Engineer: The target is the flagellar export chaperone FlgN from an unclassified Hydrogenophaga: MSVRRECVAFLELVRDDQTDFQAMRELLQAQFDAALRHDPVRVTAACESISALTERIAQRGHERLALARRISGSDGHAAYEMVQQALPQGVRATVKQWYADLQGMVAECQRLNARNCDLLMSQYDIMQRVLNDEVHTYAPA

The starting nanobody, numbered sequentially along its chain, is: QVQLQESGGGLVQAGGSLRLSCAVSGISSSKSDIYWYRQAPGKQRELVAIILADDATFYADSAKGRFTISRDNTKNTVYLQMDNLKPEDTAVYYCNAFGRSKSYWGQGTQVTVSS

Folding the sequences together gives this model.
């Protein structure tokens, strides 16, 4: 595969991450809304979709790293800057902007996930306390 | 002398189609990677599509599934077929070519999509 074809393949992986993180944000919002409404069926459906999307993103991350290493000839976190130098000049600013956008999307998804986890765990803890109280209330003396 | 000239822009209603042309002179389009970019008012210029010298293509997320880039080597011209247009597609569209480590730009063609 030529260097130009490898650069296009790299662009495709970055583009696909943008799509998937946008979808992740929407799923996390849907999960939050379902949790607020006490709709466990929709909470579970969102969780399953989030898990599948997470697996796809993780697999693509491995693929992107391997491709970045081939394009740049280097390893580790320095590969991004060396990939930039290997990209055609006409796309370098675009890729830089896409990375900045992705950094923001990832941070937002992390925040939403933490918020959702806090809500769901809080609802679970409250329910367990109520149930434990009723066990005590109606327990034989 | 390498020159690129865009044409085919205009006013179209949402849901409509346009075909943009990028006429290339001074180099062979078949030996060049050709890019379509667009720039909306107040926004940065963004990549829309690529066609490589070996006819492999790439589409940005905003274009995937709606736009098709193609090449006619007999006319030394690259096309961008834009279907199912949305108001968000309103922009000046530019073609860009790389040849011999140099970047060449056209003057742009306006696309306006009304709701």
């Amino acid at each position: 595969m030529s260097v130009r074809r490898e650069c296009v393949a790299f662009l495709e992986l970055v583009r696909d991450d943008q799509t998937d993180f946008q979808a992740m944000r929407e799923l996390l919002q849907a999960q939050f809304d379902a949790a607020l409404r006490h709709d466990p069926v929709r909470v579970t459906a969102a969780c399953e979709s989030i898990s599948a999307l997470t697996e796809r993103i993780a697999q693509r991350g491995h693929e992107r790293l391997a491709l970045a290493r081939r394009i740049s000839g280097s390893d580790g976190h320095a590969a991004y800057e060396m990939v930039q130098q290997a990209l055609p000049q006409g796309v370098r600013a675009t890729v830089k902007q896409w990375y900045a956008d992705l950094q923001g999307m990832v941070a937002e998804c992390q925040r939403l996930n933490a918020r959702n986890c806090d809500l769901l765990m809080s609802q679970y803890d409250i329910m367990q306390r109520v149930l434990n109280d009723e066990v005590h209330t109606y327990a034989p003396a | 002398q390498v020159q690129l000239q865009e044409s085919g822009g205009g006013l179209v209603q949402a849901g409509g189609s346009l075909r943009l042309s990028c006429a290339v002179s001074g180099i062979s389009s078949s030996k060049s990677d050709i890019y379509w970019y667009r720039q909306a008012p107040g926004k940065q210029r963004e990549l829309v599509a690529i066609i490589l010298a070996d006819d492999a293509t790439f589409y940005a997320d905003s274009a995937k599934g709606r736009f098709t880039i193609s090449r006619d080597n007999t006319k030394n011209t690259v096309y961008l077929q834009m279907d199912n247009l949305k108001p968000e597609d309103t922009a000046v569209y530019y073609c860009n070519a790389f040849g011999r480590s140099k970047s060449y730009w056209g003057q742009g063609t306006q696309v306006t999509v009304s709701s």

Analyst: Every structure and binding outcome here comes from computation rather than experiment.

Engineer: The first mutant changes binder alanine 53 to lysine, in CDR2, where the alanine has no consistent target contact. Would that make the binder better?

Analyst: Probably not; it looks far worse. The prediction finds no reliable binding pose. No lost contact explains this, though a long, positive side chain may suit the loop poorly.

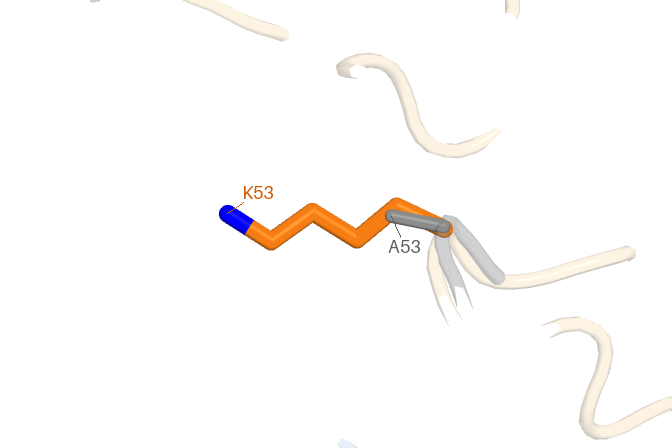
Alanine 53 to lysine, with the old side chain gray and the new one orange; target residues, blue in close-ups, are too distant to appear. The close-ups each come from a single predicted structure, whose polar contacts are dashed; the text follows the consensus of the predictions, so the two can differ.

Engineer: Binder Phe58, also in CDR2, rests against target Val8, Leu11, Glu12, Arg15 and Trp98. With phenylalanine 58 to valine, would the binder hold more firmly?

Analyst: No, it is predicted to hold far less firmly, with no dependable placement. Valine is hydrophobic but probably too short to span the surface the ring covers.

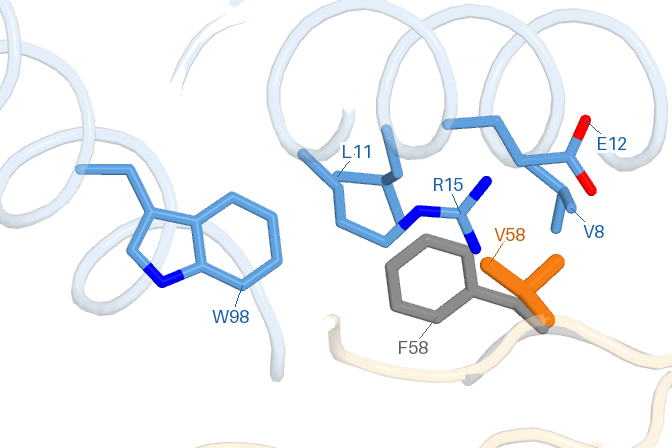
Phenylalanine 58 to valine, beside target Val8, Leu11, Glu12, Arg15 and Trp98.

Engineer: Against that same patch, is phenylalanine 58 to asparagine predicted to bind more strongly?

Analyst: No, it appears to bind much more weakly, and its position is uncertain. A small polar amide is likely a poor partner for the target's valine, leucine and tryptophan.

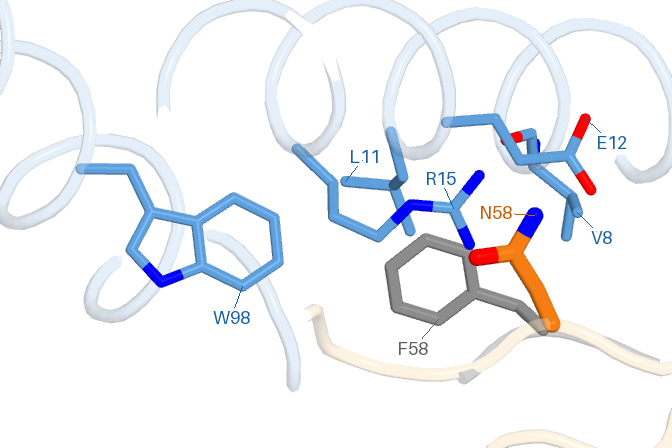
Phenylalanine 58 to asparagine, beside target Val8, Leu11, Glu12, Arg15 and Trp98.

Engineer: Binder Ala56 in CDR2 touches target Arg5. If we change alanine 56 to arginine, do we lose affinity?

Analyst: Yes, predicted affinity falls sharply, and no convincing complex emerges. Arginine may crowd this spot while bringing positive charge up against target Arg4 and Arg5.

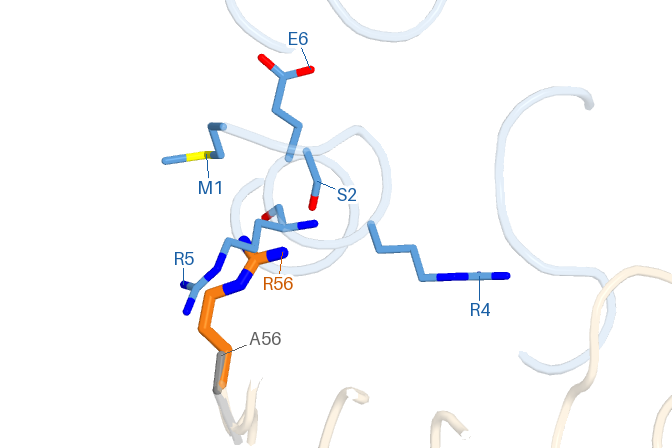
Alanine 56 to arginine, near target Ser2, Arg4, Arg5 and Glu6.

Engineer: In CDR3, binder Phe98 lies against target Gln89 and Gly90. Would phenylalanine 98 to tryptophan improve the binder?

Analyst: Probably, yes, and this mutant becomes the current lead. Tryptophan meets the same two residues. Glycine leaves the target's backbone exposed, and a broader flat ring may cover it better.

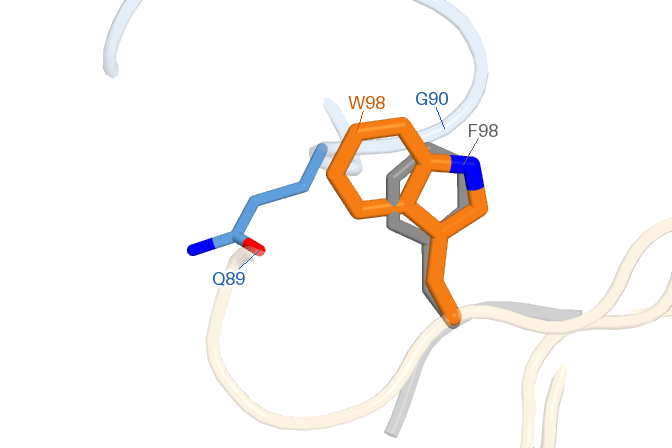
Binder phenylalanine 98 to tryptophan, against target Gln89 and Gly90.

Engineer: In this lead, binder Phe58 contacts target Leu11, Glu12, Arg15 and Trp98. Would phenylalanine 58 to tryptophan give a firmer hold?

Analyst: No, the modelled hold is far weaker, with no trustworthy pose. Aromatic character alone seems insufficient here, and the double ring may be the wrong shape.

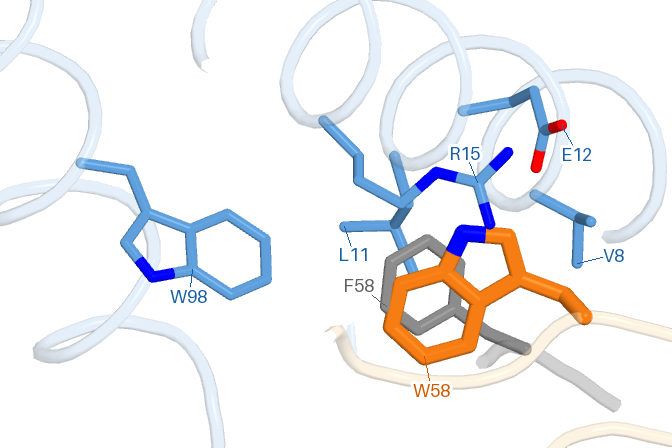
Phenylalanine 58 to tryptophan, beside target Val8, Leu11, Glu12, Arg15 and Trp98.

Engineer: Is phenylalanine 58 to tyrosine, facing those same residues, predicted to bind more strongly?

Analyst: No, it appears far weaker than the current lead and cannot be placed reliably. Tyrosine adds only a hydroxyl, which may lack room or a hydrogen-bond partner to compensate for leaving water.

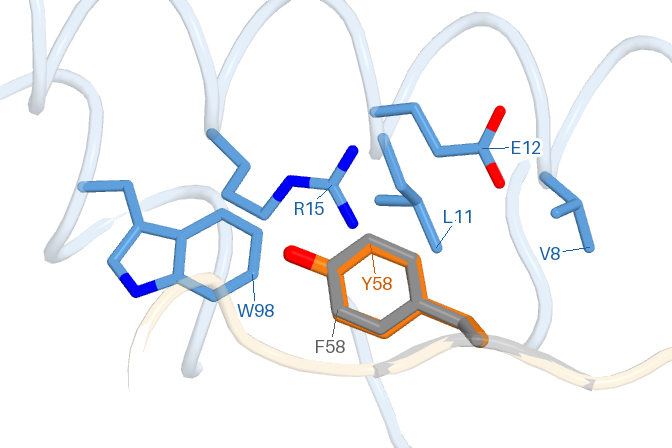
Phenylalanine 58 to tyrosine, beside target Val8, Leu11, Glu12, Arg15 and Trp98.

Engineer: Binder Leu52 in CDR2 sits against target Arg4 and Pro88. Does leucine 52 to phenylalanine cost affinity?

Analyst: No, we gain predicted affinity, and Phe52 joins Trp98 in the current lead. The ring keeps both contacts and also reaches target Val8 and Val91. Binder Tyr35 and Tyr37 lose hydrogen bonds to the target's Gly90 backbone, and binder Ile50 loses its packing against Val91, so the wider hydrophobic coverage presumably outweighs those losses.

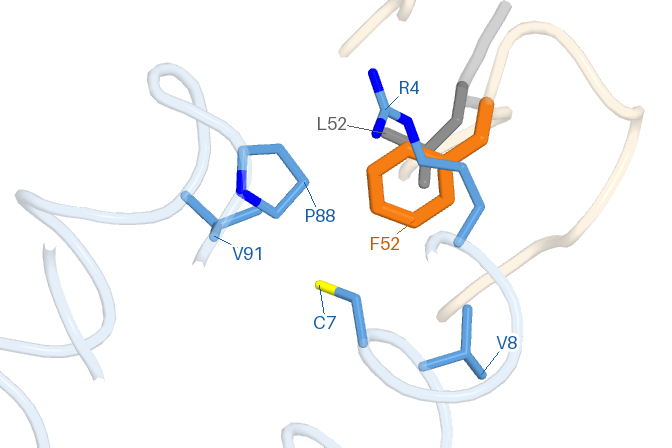
Leucine 52 to phenylalanine, among target Arg4, Cys7, Val8, Pro88 and Val91.

Engineer: Binder Asp54 in CDR2 hydrogen-bonds to target Ser2 and leans on Arg4. Would aspartate 54 to asparagine make the binder better?

Analyst: Probably not; it looks much worse. Both contacts survive, so they do not explain the drop. The likely cause is the loss of negative charge near target Arg4 and Arg5.

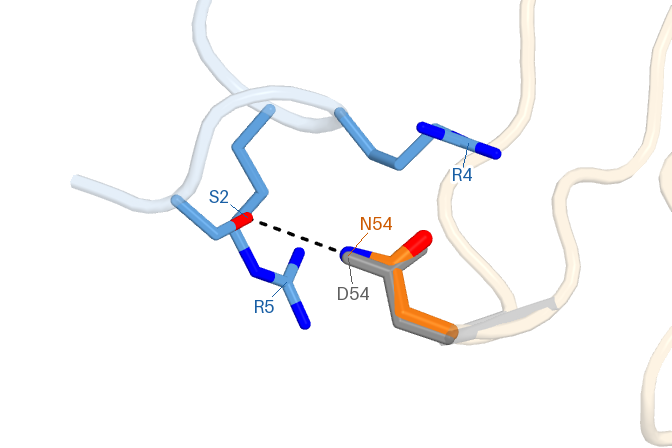
Aspartate 54 to asparagine, near target Ser2, Arg4 and Arg5.

Engineer: Binder Thr57 in CDR2 only grazes target Val8. With threonine 57 to isoleucine, would the binder hold more firmly?

Analyst: Yes, it is expected to hold more firmly, and the current lead takes on Ile57. Isoleucine still only brushes Val8, so the contacts offer no explanation. An effect on the loop's shape is possible.

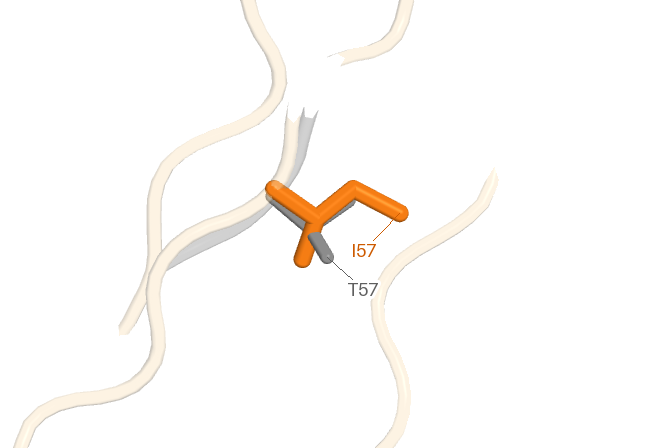
Threonine 57 to isoleucine, with no target residue near enough to show.

Engineer: Binder Ile50 in CDR2 now makes only glancing contact with target Leu11 and Val91. Is isoleucine 50 to asparagine predicted to bind more strongly?

Analyst: No, it appears to bind more weakly. Asparagine makes no lasting target contact, and binder framework residue Leu47 loses touch with target Trp98. Isoleucine may support the surrounding hydrophobic surface despite its own small share of the contact.

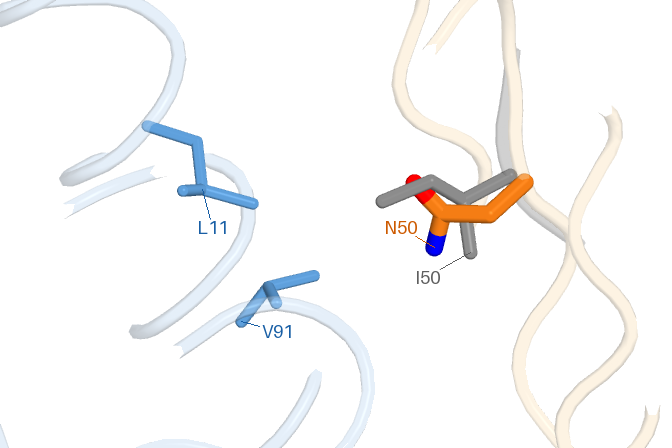
Isoleucine 50 to asparagine, near target Leu11 and Val91.

Engineer: In CDR1, binder Asp33 forms a salt bridge with target Arg4. If we change aspartate 33 to phenylalanine, do we lose affinity?

Analyst: Yes, computed affinity falls steeply, and the binding pose is unresolved. A neutral ring cannot form the salt bridge, and its bulk may add to the damage.

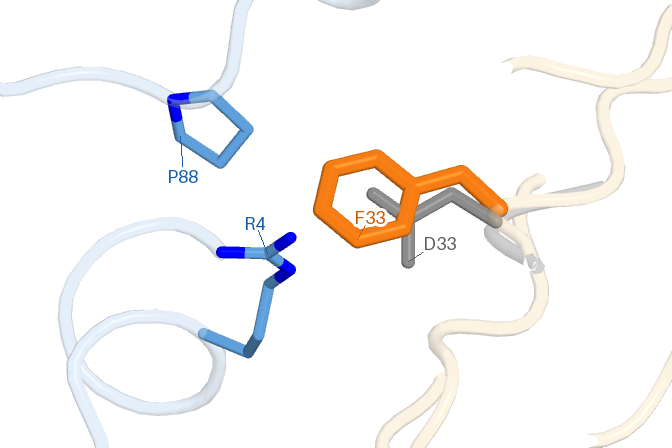
Aspartate 33 to phenylalanine, near target Arg4 and Pro88.

Engineer: Would aspartate 33 to arginine, at that same salt bridge, improve the binder?

Analyst: Probably not; it looks far worse, with no credible placement. Reversing the charge likely turns attraction to target Arg4 into repulsion.

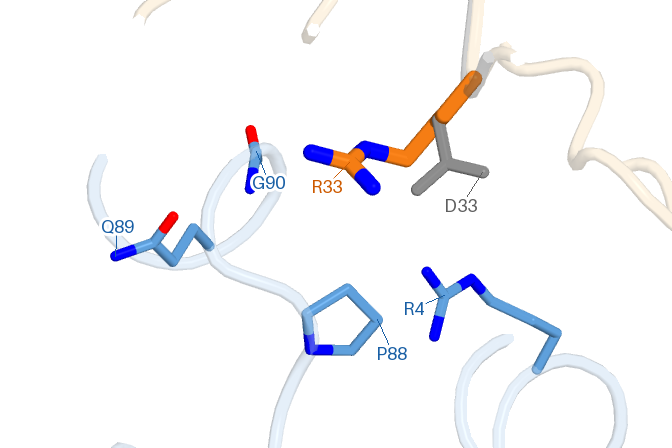
Aspartate 33 to arginine, near target Arg4, Pro88, Gln89 and Gly90.

Engineer: With Phe52 and Ile57 in place, binder Phe58 touches target Val8, Leu11, Glu12, Arg15 and Trp98. Would phenylalanine 58 to tyrosine give a firmer hold in this background?

Analyst: No, the predicted hold is much weaker. The binder adopts a different pose, with tyrosine against target Val3, Arg5 and Val8. That shift suggests the original patch accommodates the hydroxyl poorly.

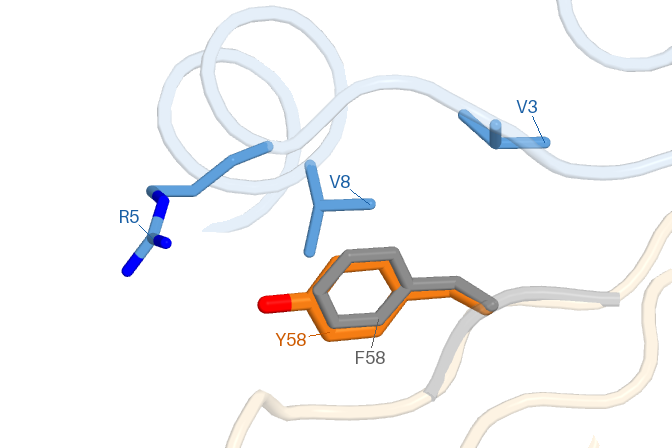
Phenylalanine 58 to tyrosine, with the earlier binder overlaid on the new pose, beside target Val3, Arg5 and Val8.

Engineer: Starting from the same lead and contacts, is phenylalanine 58 to tryptophan predicted to bind more strongly?

Analyst: No, it appears far weaker. Tryptophan keeps target Val8, Leu11, Glu12 and Trp98 and hydrogen-bonds to Glu12, which also gains a salt bridge with binder Lys64. However, the ring loses target Arg15, and binder Leu47 loses target Trp98. The added polar contacts apparently cannot make up for the disturbed packing.

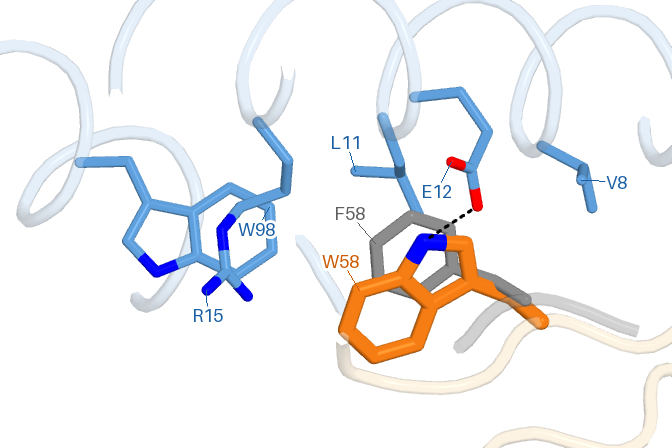
Phenylalanine 58 to tryptophan, among target Val8, Leu11, Glu12, Arg15 and Trp98.

Engineer: Binder Asp33 pairs with target Arg4 in the current lead. Does aspartate 33 to lysine cost affinity?

Analyst: Yes, expected affinity drops heavily, and no clear pose remains. Lysine probably repels Arg4. Since neutral phenylalanine also fares badly, the shared problem is likely the missing negative charge.

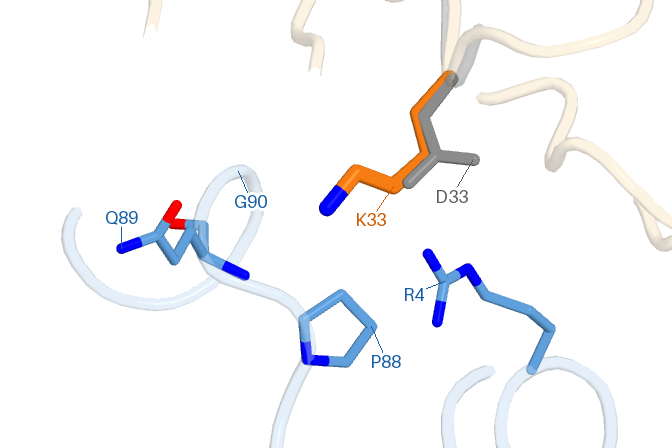
Aspartate 33 to lysine, near target Arg4, Pro88, Gln89 and Gly90.

Engineer: Binder Trp98 covers target Gln89 and Gly90. Would tryptophan 98 to leucine make the binder better?

Analyst: Probably not; it looks much worse. Leucine touches Gln89 but no longer Gly90. Together with tryptophan's advantage over phenylalanine, this suggests the site rewards a broad, flat side chain.

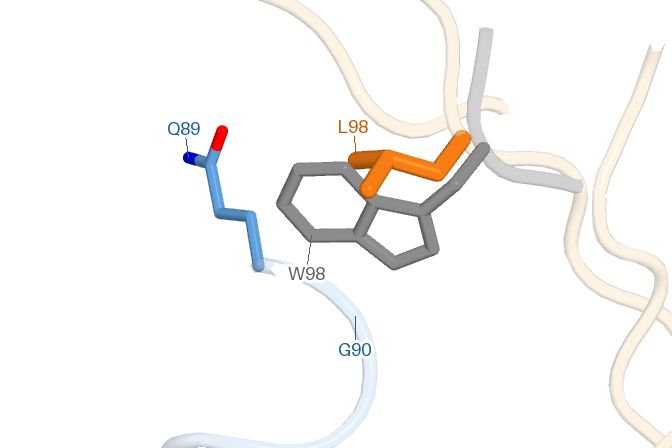
Binder tryptophan 98 to leucine, against target Gln89 and Gly90.

Engineer: Which design ranks best overall?

Analyst: The one combining three replacements: leucine 52 to phenylalanine, threonine 57 to isoleucine and phenylalanine 98 to tryptophan. It is predicted to bind far better than the start, with a confidently modelled interface. Its sequence is: QVQLQESGGGLVQAGGSLRLSCAVSGISSSKSDIYWYRQAPGKQRELVAIIFADDAIFYADSAKGRFTISRDNTKNTVYLQMDNLKPEDTAVYYCNAWGRSKSYWGQGTQVTVSS

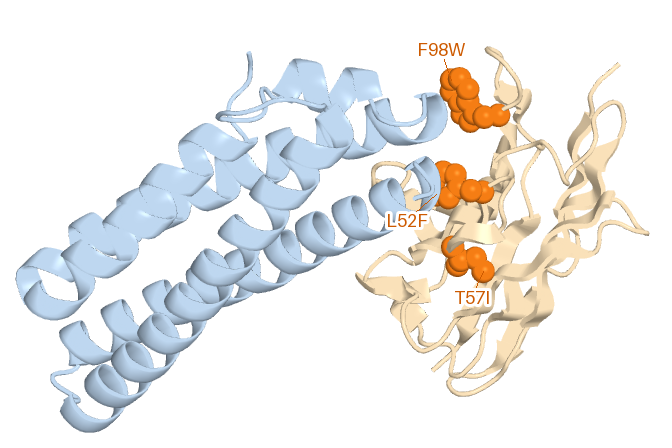
The whole final complex, with the target pale blue, the binder pale orange and the side chains that differ from the start as orange spheres.

Engineer: What does this target want from a binder?

Analyst: The predictions favor three aromatic side chains on the binder, each matched to its site. Phe58 spans target Val8, Leu11, Glu12, Arg15 and Trp98. Phe52 bridges target Arg4 and Val8 to Pro88 and Val91, and the binder's Trp98 lies over target Gln89 and Gly90.

They also favor negative charge near target Arg4, supplied by binder Asp33 and Asp54, and isoleucine at binder positions 50 and 57, whose benefit may be indirect. Binder Tyr35, Leu47, Tyr59 and Asp61 contact the target too, but no mutant tests them.

On the binder, the predictions argue against positive side chains at 33, 53 and 56, removing either of those two negative charges, asparagine at 50, and leucine at 98. Position 58 is best left as phenylalanine, since even its aromatic relatives are predicted to bind far more weakly.